The target is the sulfur carrier subunit of molybdopterin synthase from Paenibacillus, a small protein involved in making the molybdenum cofactor.

Target sequence: MQLRIQLFAGLTEQIGASTIDVSITDRDTELTSAGLMRLLSQKYPQAASLLASSFVAVNQAYADQEQRIHEGDEIAVIPPVSGG

The binder is a 125-residue nanobody, numbered sequentially rather than by an antibody scheme.

Starting sequence: QVQLVESGGGVVQTGDSLMLSCTVSGHIFSDYIIGWFRQTPRKQREFVAAILWEAGYPIYGNSVKGRFTVSRDNAKNMVYLRMNSLKPEDTAVYFCAVGLDPGYGVVPPEKWDYWGQGTQVTVSS

Structure prediction before any mutation:
């Protein structure tokens, strides 16, 4: 499964890109929003704290932790407001 | 300090469209999330839609996706909610809000820091 993820604000700075591509192998493709965030935290440990406070939008709709993610979905990860 | 004033509410019929406006005064940081909630008398405030102020990226509640459009005008400090194909169940008081630390909490209203006073939308059968 190939996913394209749009990043915003501090995540862009910590990860060094505004868009990332993530490949998910060795699974039956049952990925949730929470599962994706876990994988991102492992791949980008420098951003793990900010990712833990971020939420996911799938196809521009708010996604709770159990939202299923499929190949071709538009995915955005939105961090909390920095106030600065 | 941020202050929010909603306008554009009213009484319309099923199938009609309506646009709500939110004037935001005060200092607006680029990473603010500005959005809309709605409330009926017997229920908690429900997340409707939000927009990332600088990026212009919209986020919708699942019950309104495809019917409502959120947008903003940075030059005028305005956020808009265009509501199409209105149904009686869309009847509510609509609130504009700013979230400074929503976290995994865009949907829960207690994570939003500044609120307008609300504008009534009534959709007749």
């Amino acid at each position: 499964m190939q996913l394209r993820i749009q990043l915003f604000a501090g995540l862009t700075e910590q990860i060094g890109a505004s868009t990332i591509d993530v490949s998910i192998t060795d699974r039956d493709t049952e990925l949730t929003s929470a599962g994706l965030m876990r994988l991102l935290s492992q791949k980008y440990p420098q951003a793990a704290s900010l990712l833990a406070s971020s939420f996911v939008a799938v196809n521009q709709a708010y996604a709770d932790q159990e939202q299923r993610i499929h190949e071709g979905d538009e995915i955005a990860v939105i961090p909390p407001v920095s106030g600065g | 300090q941020v202050q929010l004033v909603e306008s554009g509410g009213g009484v319309v019929q099923t199938g009609d469209s309506l646009m709500l406006s939110c004037t935001v005064s005060g200092h607006i940081f680029s990473d603010y999330i500005i959005g809309w909630f709605r409330q009926t008398p017997r229920k908690q405030r429900e997340f409707v839609a939000a927009i990332l102020w600088e990026a212009g990226y919209p986020i919708y509640g699942n019950s309104v996706k495809g019917r409502f459009t959120v947008s903003r005008d940075n030059a005028k400090n305005m956020v808009y909610l265009r509501m199409n194909s209105l149904k009686p169940e869309d009847t509510a008081v609509y609130f504009c809000a700013v979230g400074l630390d929503p976290g995994y909490g865009v949907v829960p209203p207690e994570k939003w820091d500044y609120w307008g006073q609300g504008t009534q939308v009534t959709v007749s059968s």

The site combines a largely hydrophobic face of the target (F8, F55, Y62 and I78) with its C-terminal tail, from P79 to G84. The binder's CDR2 and part of CDR3 cover the face, while CDR1 and the start of CDR3 meet the tail. Every structure and binding outcome here is computed, not measured.

Each mutant is built on the best design so far, the incumbent, and compared with it. Substitutions always refer to the binder.

## Mutant 1: CDR2 and CDR3

Problem: I59 rests against target F55, Y62 and I78, while P102 grazes target V81. How does I59→T/P102→R compare with the incumbent?

Solution: It is predicted to underperform badly, with no reliable binding pose. Threonine keeps isoleucine's branching but brings a hydroxyl into greasy surroundings. That is a plausible cause, though the arginine may contribute.

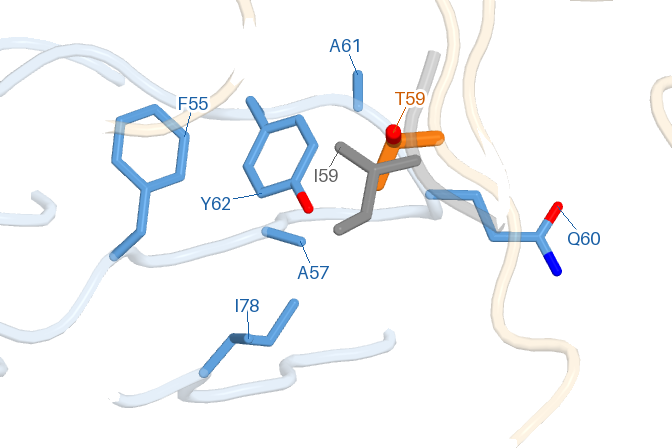
I59→T near target F55, Y62 and I78, with the old side chain gray, the new one orange and target residues blue. Here and below, any dashes link polar atoms that lie close in one sampled model; the text counts only contacts that most of the models share.

## Mutant 2: Along CDR3

Problem: G99 skims target V81, L100 shares a backbone hydrogen bond with it, and V106 sits on target F55 and Y62. How does G99→R/L100→Y/V106→A alter recognition?

Solution: Predicted recognition worsens sharply. Y100 keeps the bond and reaches target G83, but R99 finds no steady partner and binder D31 loses its hold on target S82. A106 still meets both rings, presumably covering less of them.

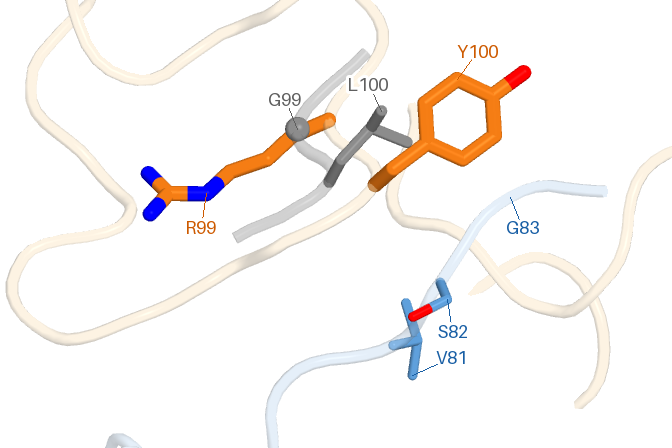
L100→Y and G99→R beside target V81, S82 and G83.

## Mutant 3: At the target's tail

Problem: F29 in CDR1 lies against target G83 and G84, and L100 bonds to the backbone of target V81. Can I order F29→S/L100→R without worrying about losing binding?

Solution: No, binding is expected to drop. R100 preserves the backbone bond, but S29 loses contact and binder D31 loosens from target S82. Removing the ring may leave the tail less supported.

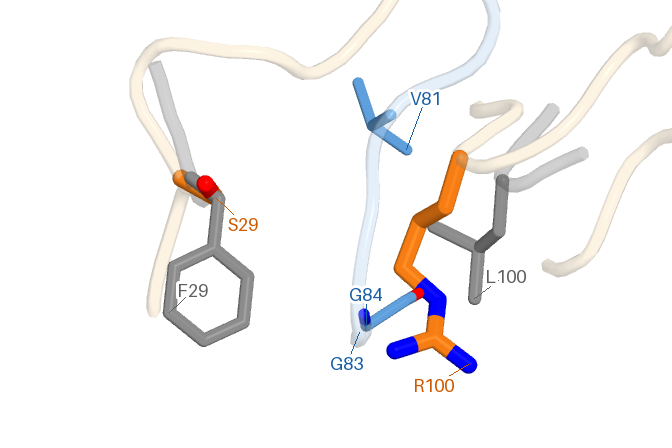
L100→R and F29→S with target V81, G83 and G84.

## Mutant 4: Around target Y62

Problem: I59 touches target F55, Y62 and I78, and V107 also leans on Y62. Is I59→N/V107→H likely to be harmful?

Solution: Yes, it is predicted to be very harmful, and no convincing complex emerges. Both substitutions put polar groups against an aromatic patch, probably sacrificing hydrophobic burial.

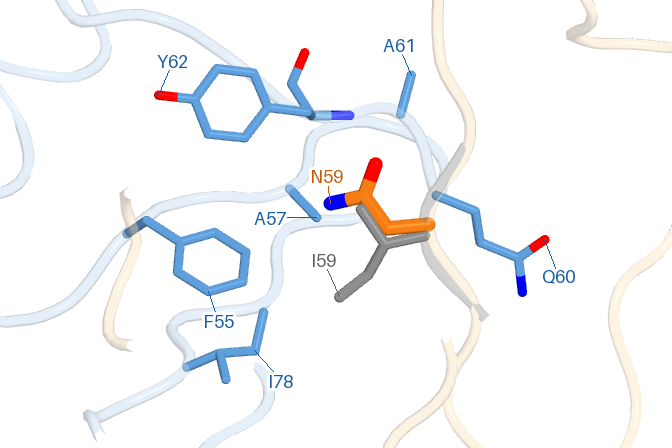
I59→N laid onto the incumbent's pose, near target F55, Y62 and I78.

## Mutant 5: Prolines in CDR3

Problem: Y104 contacts target F55 and Q65, and its backbone bonds to target Y62. P102 grazes target V81, while P108 has no steady partner. What would happen with P102→S/Y104→P/P108→D?

Solution: Predicted binding improves, and this mutant becomes the incumbent. P104 keeps the bond to Y62 and now rests on target S53, while S102 and D108 add no real contact. Relocating proline's rigidity may favor a suitable loop shape, but no single substitution can take the credit.

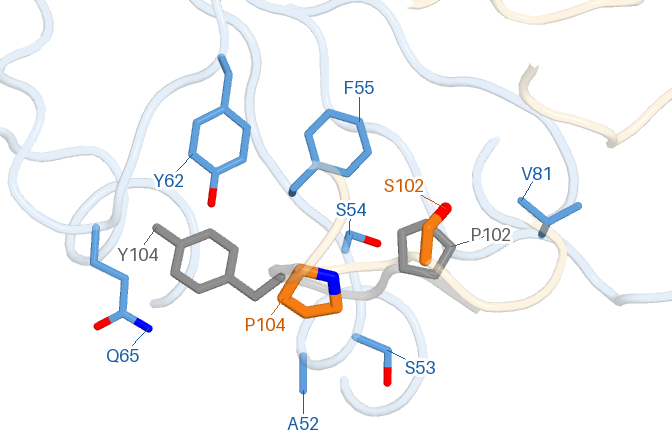
Y104→P and P102→S with target S53, F55, Y62, Q65 and V81.

## Mutant 6: Positions 105 and 106

Problem: G105 has no steady target contact, and V106 lies on target F55 and Y62. How does G105→D/V106→L measure up?

Solution: It is predicted to outperform the incumbent, and both substitutions carry forward. L106 meets the same rings, D105 brushes Y62, and binder I33 regains contact with F55. Leucine's longer reach may fill this space better, although the aspartate could also matter.

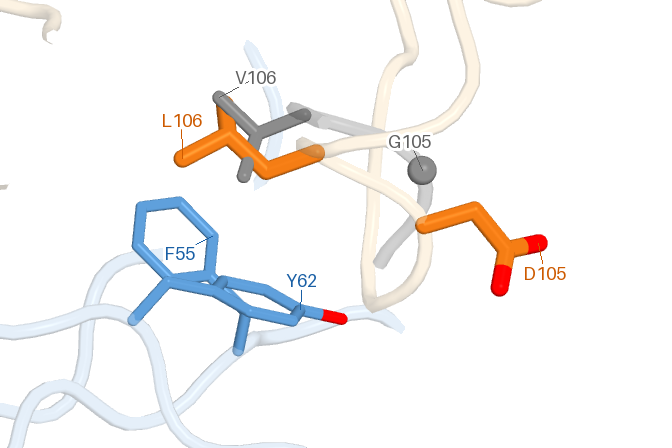
V106→L and G105→D beside target F55 and Y62.

## Mutant 7: Two aliphatic side chains

Problem: I59 and L106 both press on target F55 and Y62, with I59 also reaching target A57 and I78. How does I59→S/L106→Y change recognition?

Solution: Modelled recognition becomes much worse, without a dependable pose. Serine probably leaves a polar gap, and tyrosine may crowd the rings.

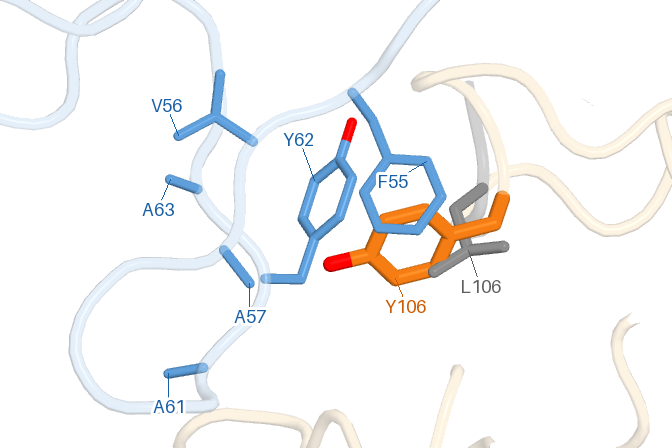
L106→Y laid onto the incumbent's pose, near target F55, A57 and Y62.

## Mutant 8: An arginine and two methionines

Problem: Y57 contacts target F8, Q60 and A76 and hydrogen bonds to target E74. G99 skims target V81, and S102 has no steady partner. Is Y57→R/G99→M/S102→M safe to order?

Solution: No, predicted binding falls steeply and the pose becomes uncertain. Arginine could in principle pair with E74, but it may replace the ring poorly against F8. The methionines cannot be ruled out.

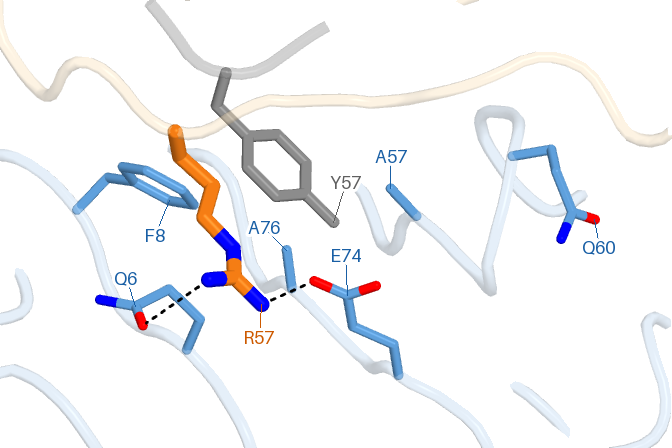
Y57→R among target F8, Q60, E74 and A76.

## Mutant 9: The edges of the interface

Problem: G99 and D105 only brush target V81 and Y62, respectively, and E110 makes no steady contact. Is G99→F/D105→A/E110→D likely to hurt binding?

Solution: No, it is predicted to help, and this mutant takes over as incumbent. None of the new residues steadily touches the target, so the effect looks indirect. Binder S30 and the L100 backbone now engage target S82, and binder K65 settles against target N59. Meanwhile, binder D31 loses its bond to the S82 backbone and binder Y32 leaves V81. F99 may reshape the loops from within.

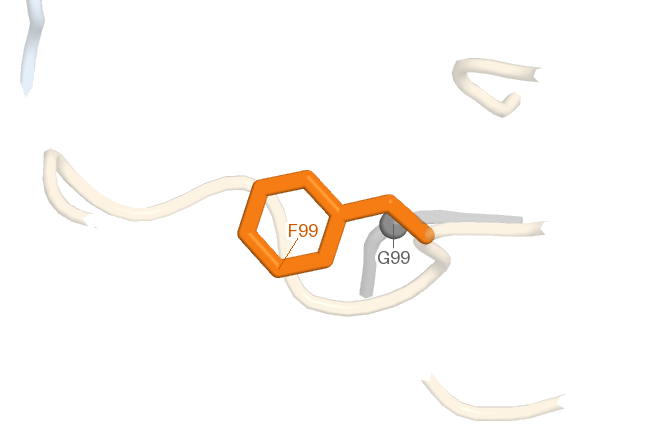
G99→F, with no target residue close enough to be drawn.

## Mutant 10: Positions 31, 102 and 104

Problem: D31 rests on target V81, and S102 now hydrogen bonds to that residue's backbone. P104 sits on target S53 and bonds to target Y62. What if D31→I/S102→W/P104→N were introduced?

Solution: Predicted binding weakens. I31 loses contact, W102 trades the bond for contact with target P80, and N104 only skims the surface. Binder Y32 picks up target P79 and V81, but binder S30 and L100 release S82, suggesting a less favorable hold on the tail.

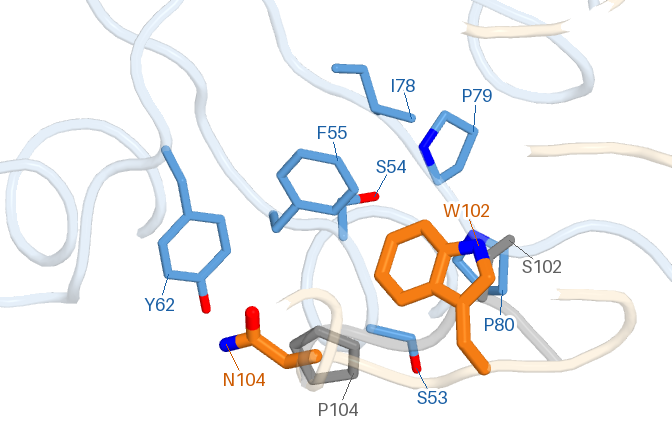
S102→W and P104→N near target S53, F55, Y62 and P80.

## Mutant 11: Leucine and valine

Problem: D31 touches target V81, while P104 touches target S53 and bonds to Y62. How does D31→L/P104→V compare with the incumbent?

Solution: It is predicted to underperform. L31 finds no steady partner, and V104 keeps S53 but loses the bond. Again binder Y32 gains tail contacts while binder S30 and L100 let go of S82. Proline's backbone constraint may be what valine lacks.

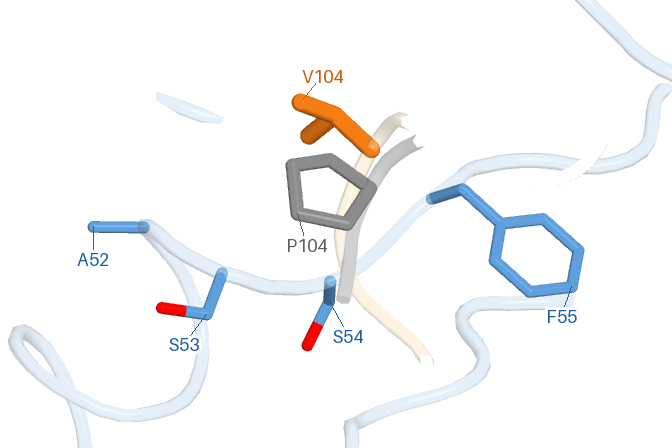
P104→V beside target S53, S54 and F55.

## Mutant 12: Three CDR3 contacts

Problem: The L100 backbone bonds to target S82, S102 bonds to target V81, and L106 covers target F55 and Y62. How does L100→R/S102→P/L106→V alter recognition?

Solution: Predicted recognition deteriorates greatly. R100 barely reaches V81, P102 rests on target P80, and V106 stays on the rings. Both tail bonds disappear, which probably outweighs the contacts that binder F29 and D31 regain there.

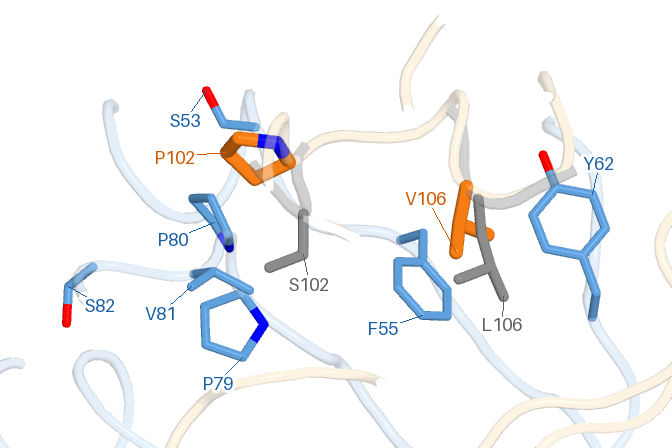
S102→P and L106→V with target F55, Y62, P80 and V81.

## Mutant 13: Positions 59, 102 and 103

Problem: I59 sits on target F55 and Y62, S102 bonds to target V81, and G103 skims target S53, F55 and P80. Can I order I59→E/S102→Y/G103→S without risking binding?

Solution: No, binding is expected to drop heavily, and no credible pose is found. Burying a charge against aromatic rings is costly, making glutamate the leading suspect, though tyrosine also removes serine's small hydrogen bond donor.

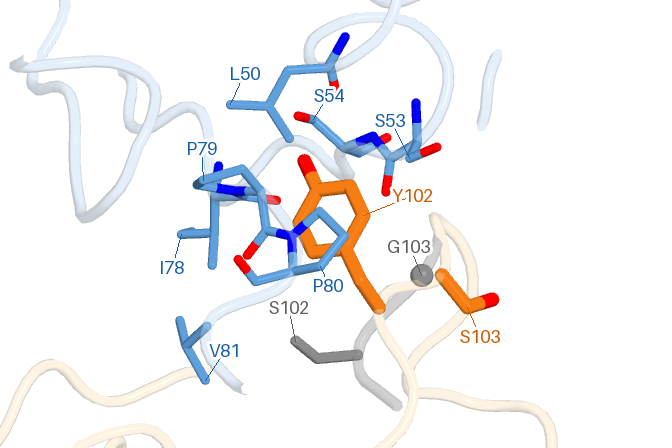
S102→Y and G103→S laid onto the incumbent's pose, near target S53, P80 and V81.

## Mutant 14: An amide and two rings

Problem: D31 and S102 engage target V81, and P104 contacts target S53 and Y62. Is D31→N/S102→Y/P104→F likely to be harmful?

Solution: Yes, the predicted harm is large. N31 keeps V81 and bonds to the backbone of target S82, but binder S30 and L100 lose that residue. Y102 only grazes target P80, and F104 retains just the backbone bond to Y62. The rings seem to add bulk without useful packing.

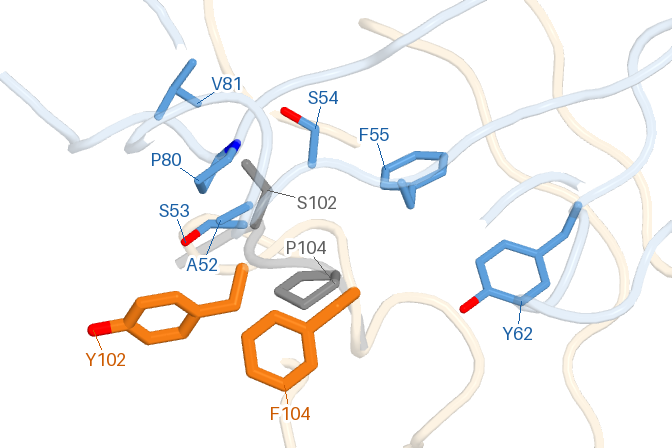
P104→F and S102→Y near target S53, Y62, P80 and V81.

## Mutant 15: Positions 31 and 103

Problem: D31 lies against target V81, and G103 lightly touches target S53, F55 and P80. What would D31→V/G103→S do to binding?

Solution: The prediction is weaker binding. V31 loses contact, S103 adds none, and binder P104 leaves S53. Binder Y32 again gains the tail as S30 and L100 release target S82. All three hydrophobic replacements of D31 share this shift, suggesting that aspartate helps organize CDR1.

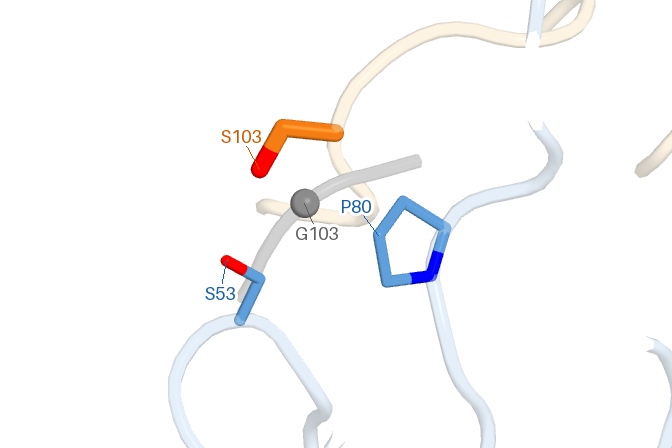
G103→S beside target S53 and P80.

## Mutant 16: Methionine and aspartate

Problem: I59 contacts target F55 and Y62, and S102 bonds to the backbone of target V81. How does I59→M/S102→D fare against the incumbent?

Solution: It is predicted to fall far short. M59 touches F55 and target A57 but misses Y62, so shape may matter as well as hydrophobicity. D102 only brushes target S53 and P80, and its carboxylate cannot donate a hydrogen bond as serine can.

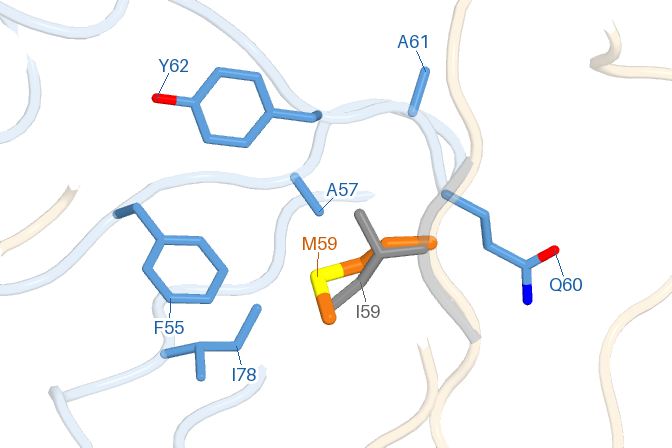
I59→M among target F55, A57, Y62 and I78.

## Mutant 17: A pair of arginines

Problem: L100 bonds through its backbone to target S82, and S102 bonds to target V81. How does L100→R/S102→R affect recognition?

Solution: Predicted recognition worsens. The arginines merely graze target V81 and P80, both bonds vanish, and binder S30 leaves S82. This stretch of tail offers no acidic side chain, which may leave the charges with little to gain.

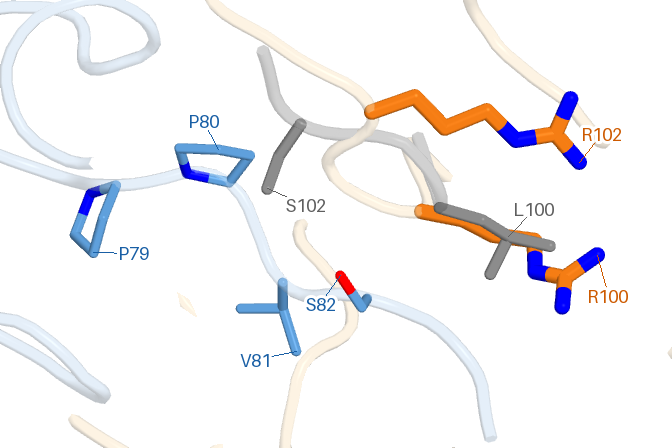
S102→R and L100→R along target P80, V81 and S82.

## What this target wants

The best design is mutant 9, predicted to bind far better than the start and with a confidently modelled interface. It carries G99→F/P102→S/Y104→P/G105→A/V106→L/P108→D/E110→D.

Final sequence: QVQLVESGGGVVQTGDSLMLSCTVSGHIFSDYIIGWFRQTPRKQREFVAAILWEAGYPIYGNSVKGRFTVSRDNAKNMVYLRMNSLKPEDTAVYFCAVFLDSGPALVDPDKWDYWGQGTQVTVSS

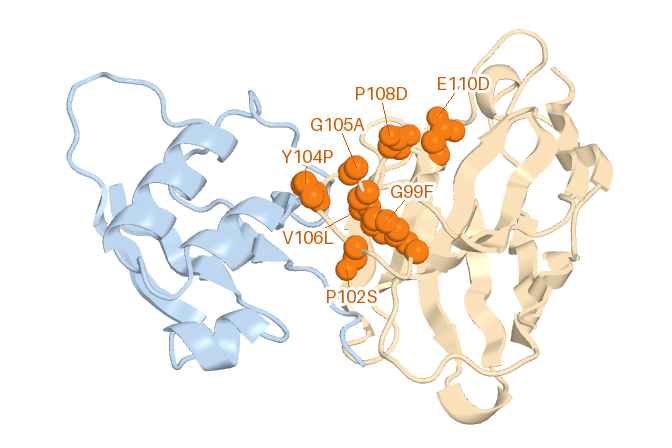
The final complex, with the target pale blue, the binder pale orange and side chains that differ from the start as orange spheres.

Because substitutions always came in groups, the preferences at individual positions are inferences. The predictions favor aliphatic side chains against target F55 and Y62, supplied by binder I33, I59, L106 and V107. Isoleucine at 59 is the clearest case, since every mutant replacing it fares far worse. Nearby, binder L52, A55 and Y57 cover target F8, and the backbone of framework Y60 pairs with target Q60 and Y62.

At the tail, the predictions favor small polar residues and backbone hydrogen bonds: binder S30 and L100 at target S82, and binder D31 and S102 at target V81. They also favor a compact CDR3 turn of G103 and P104, with F99 possibly supporting the loop away from the interface.

The choices they disfavor are polar or charged residues at 59, hydrophobic ones at 31, arginine at 100, and bulk or charge at 102.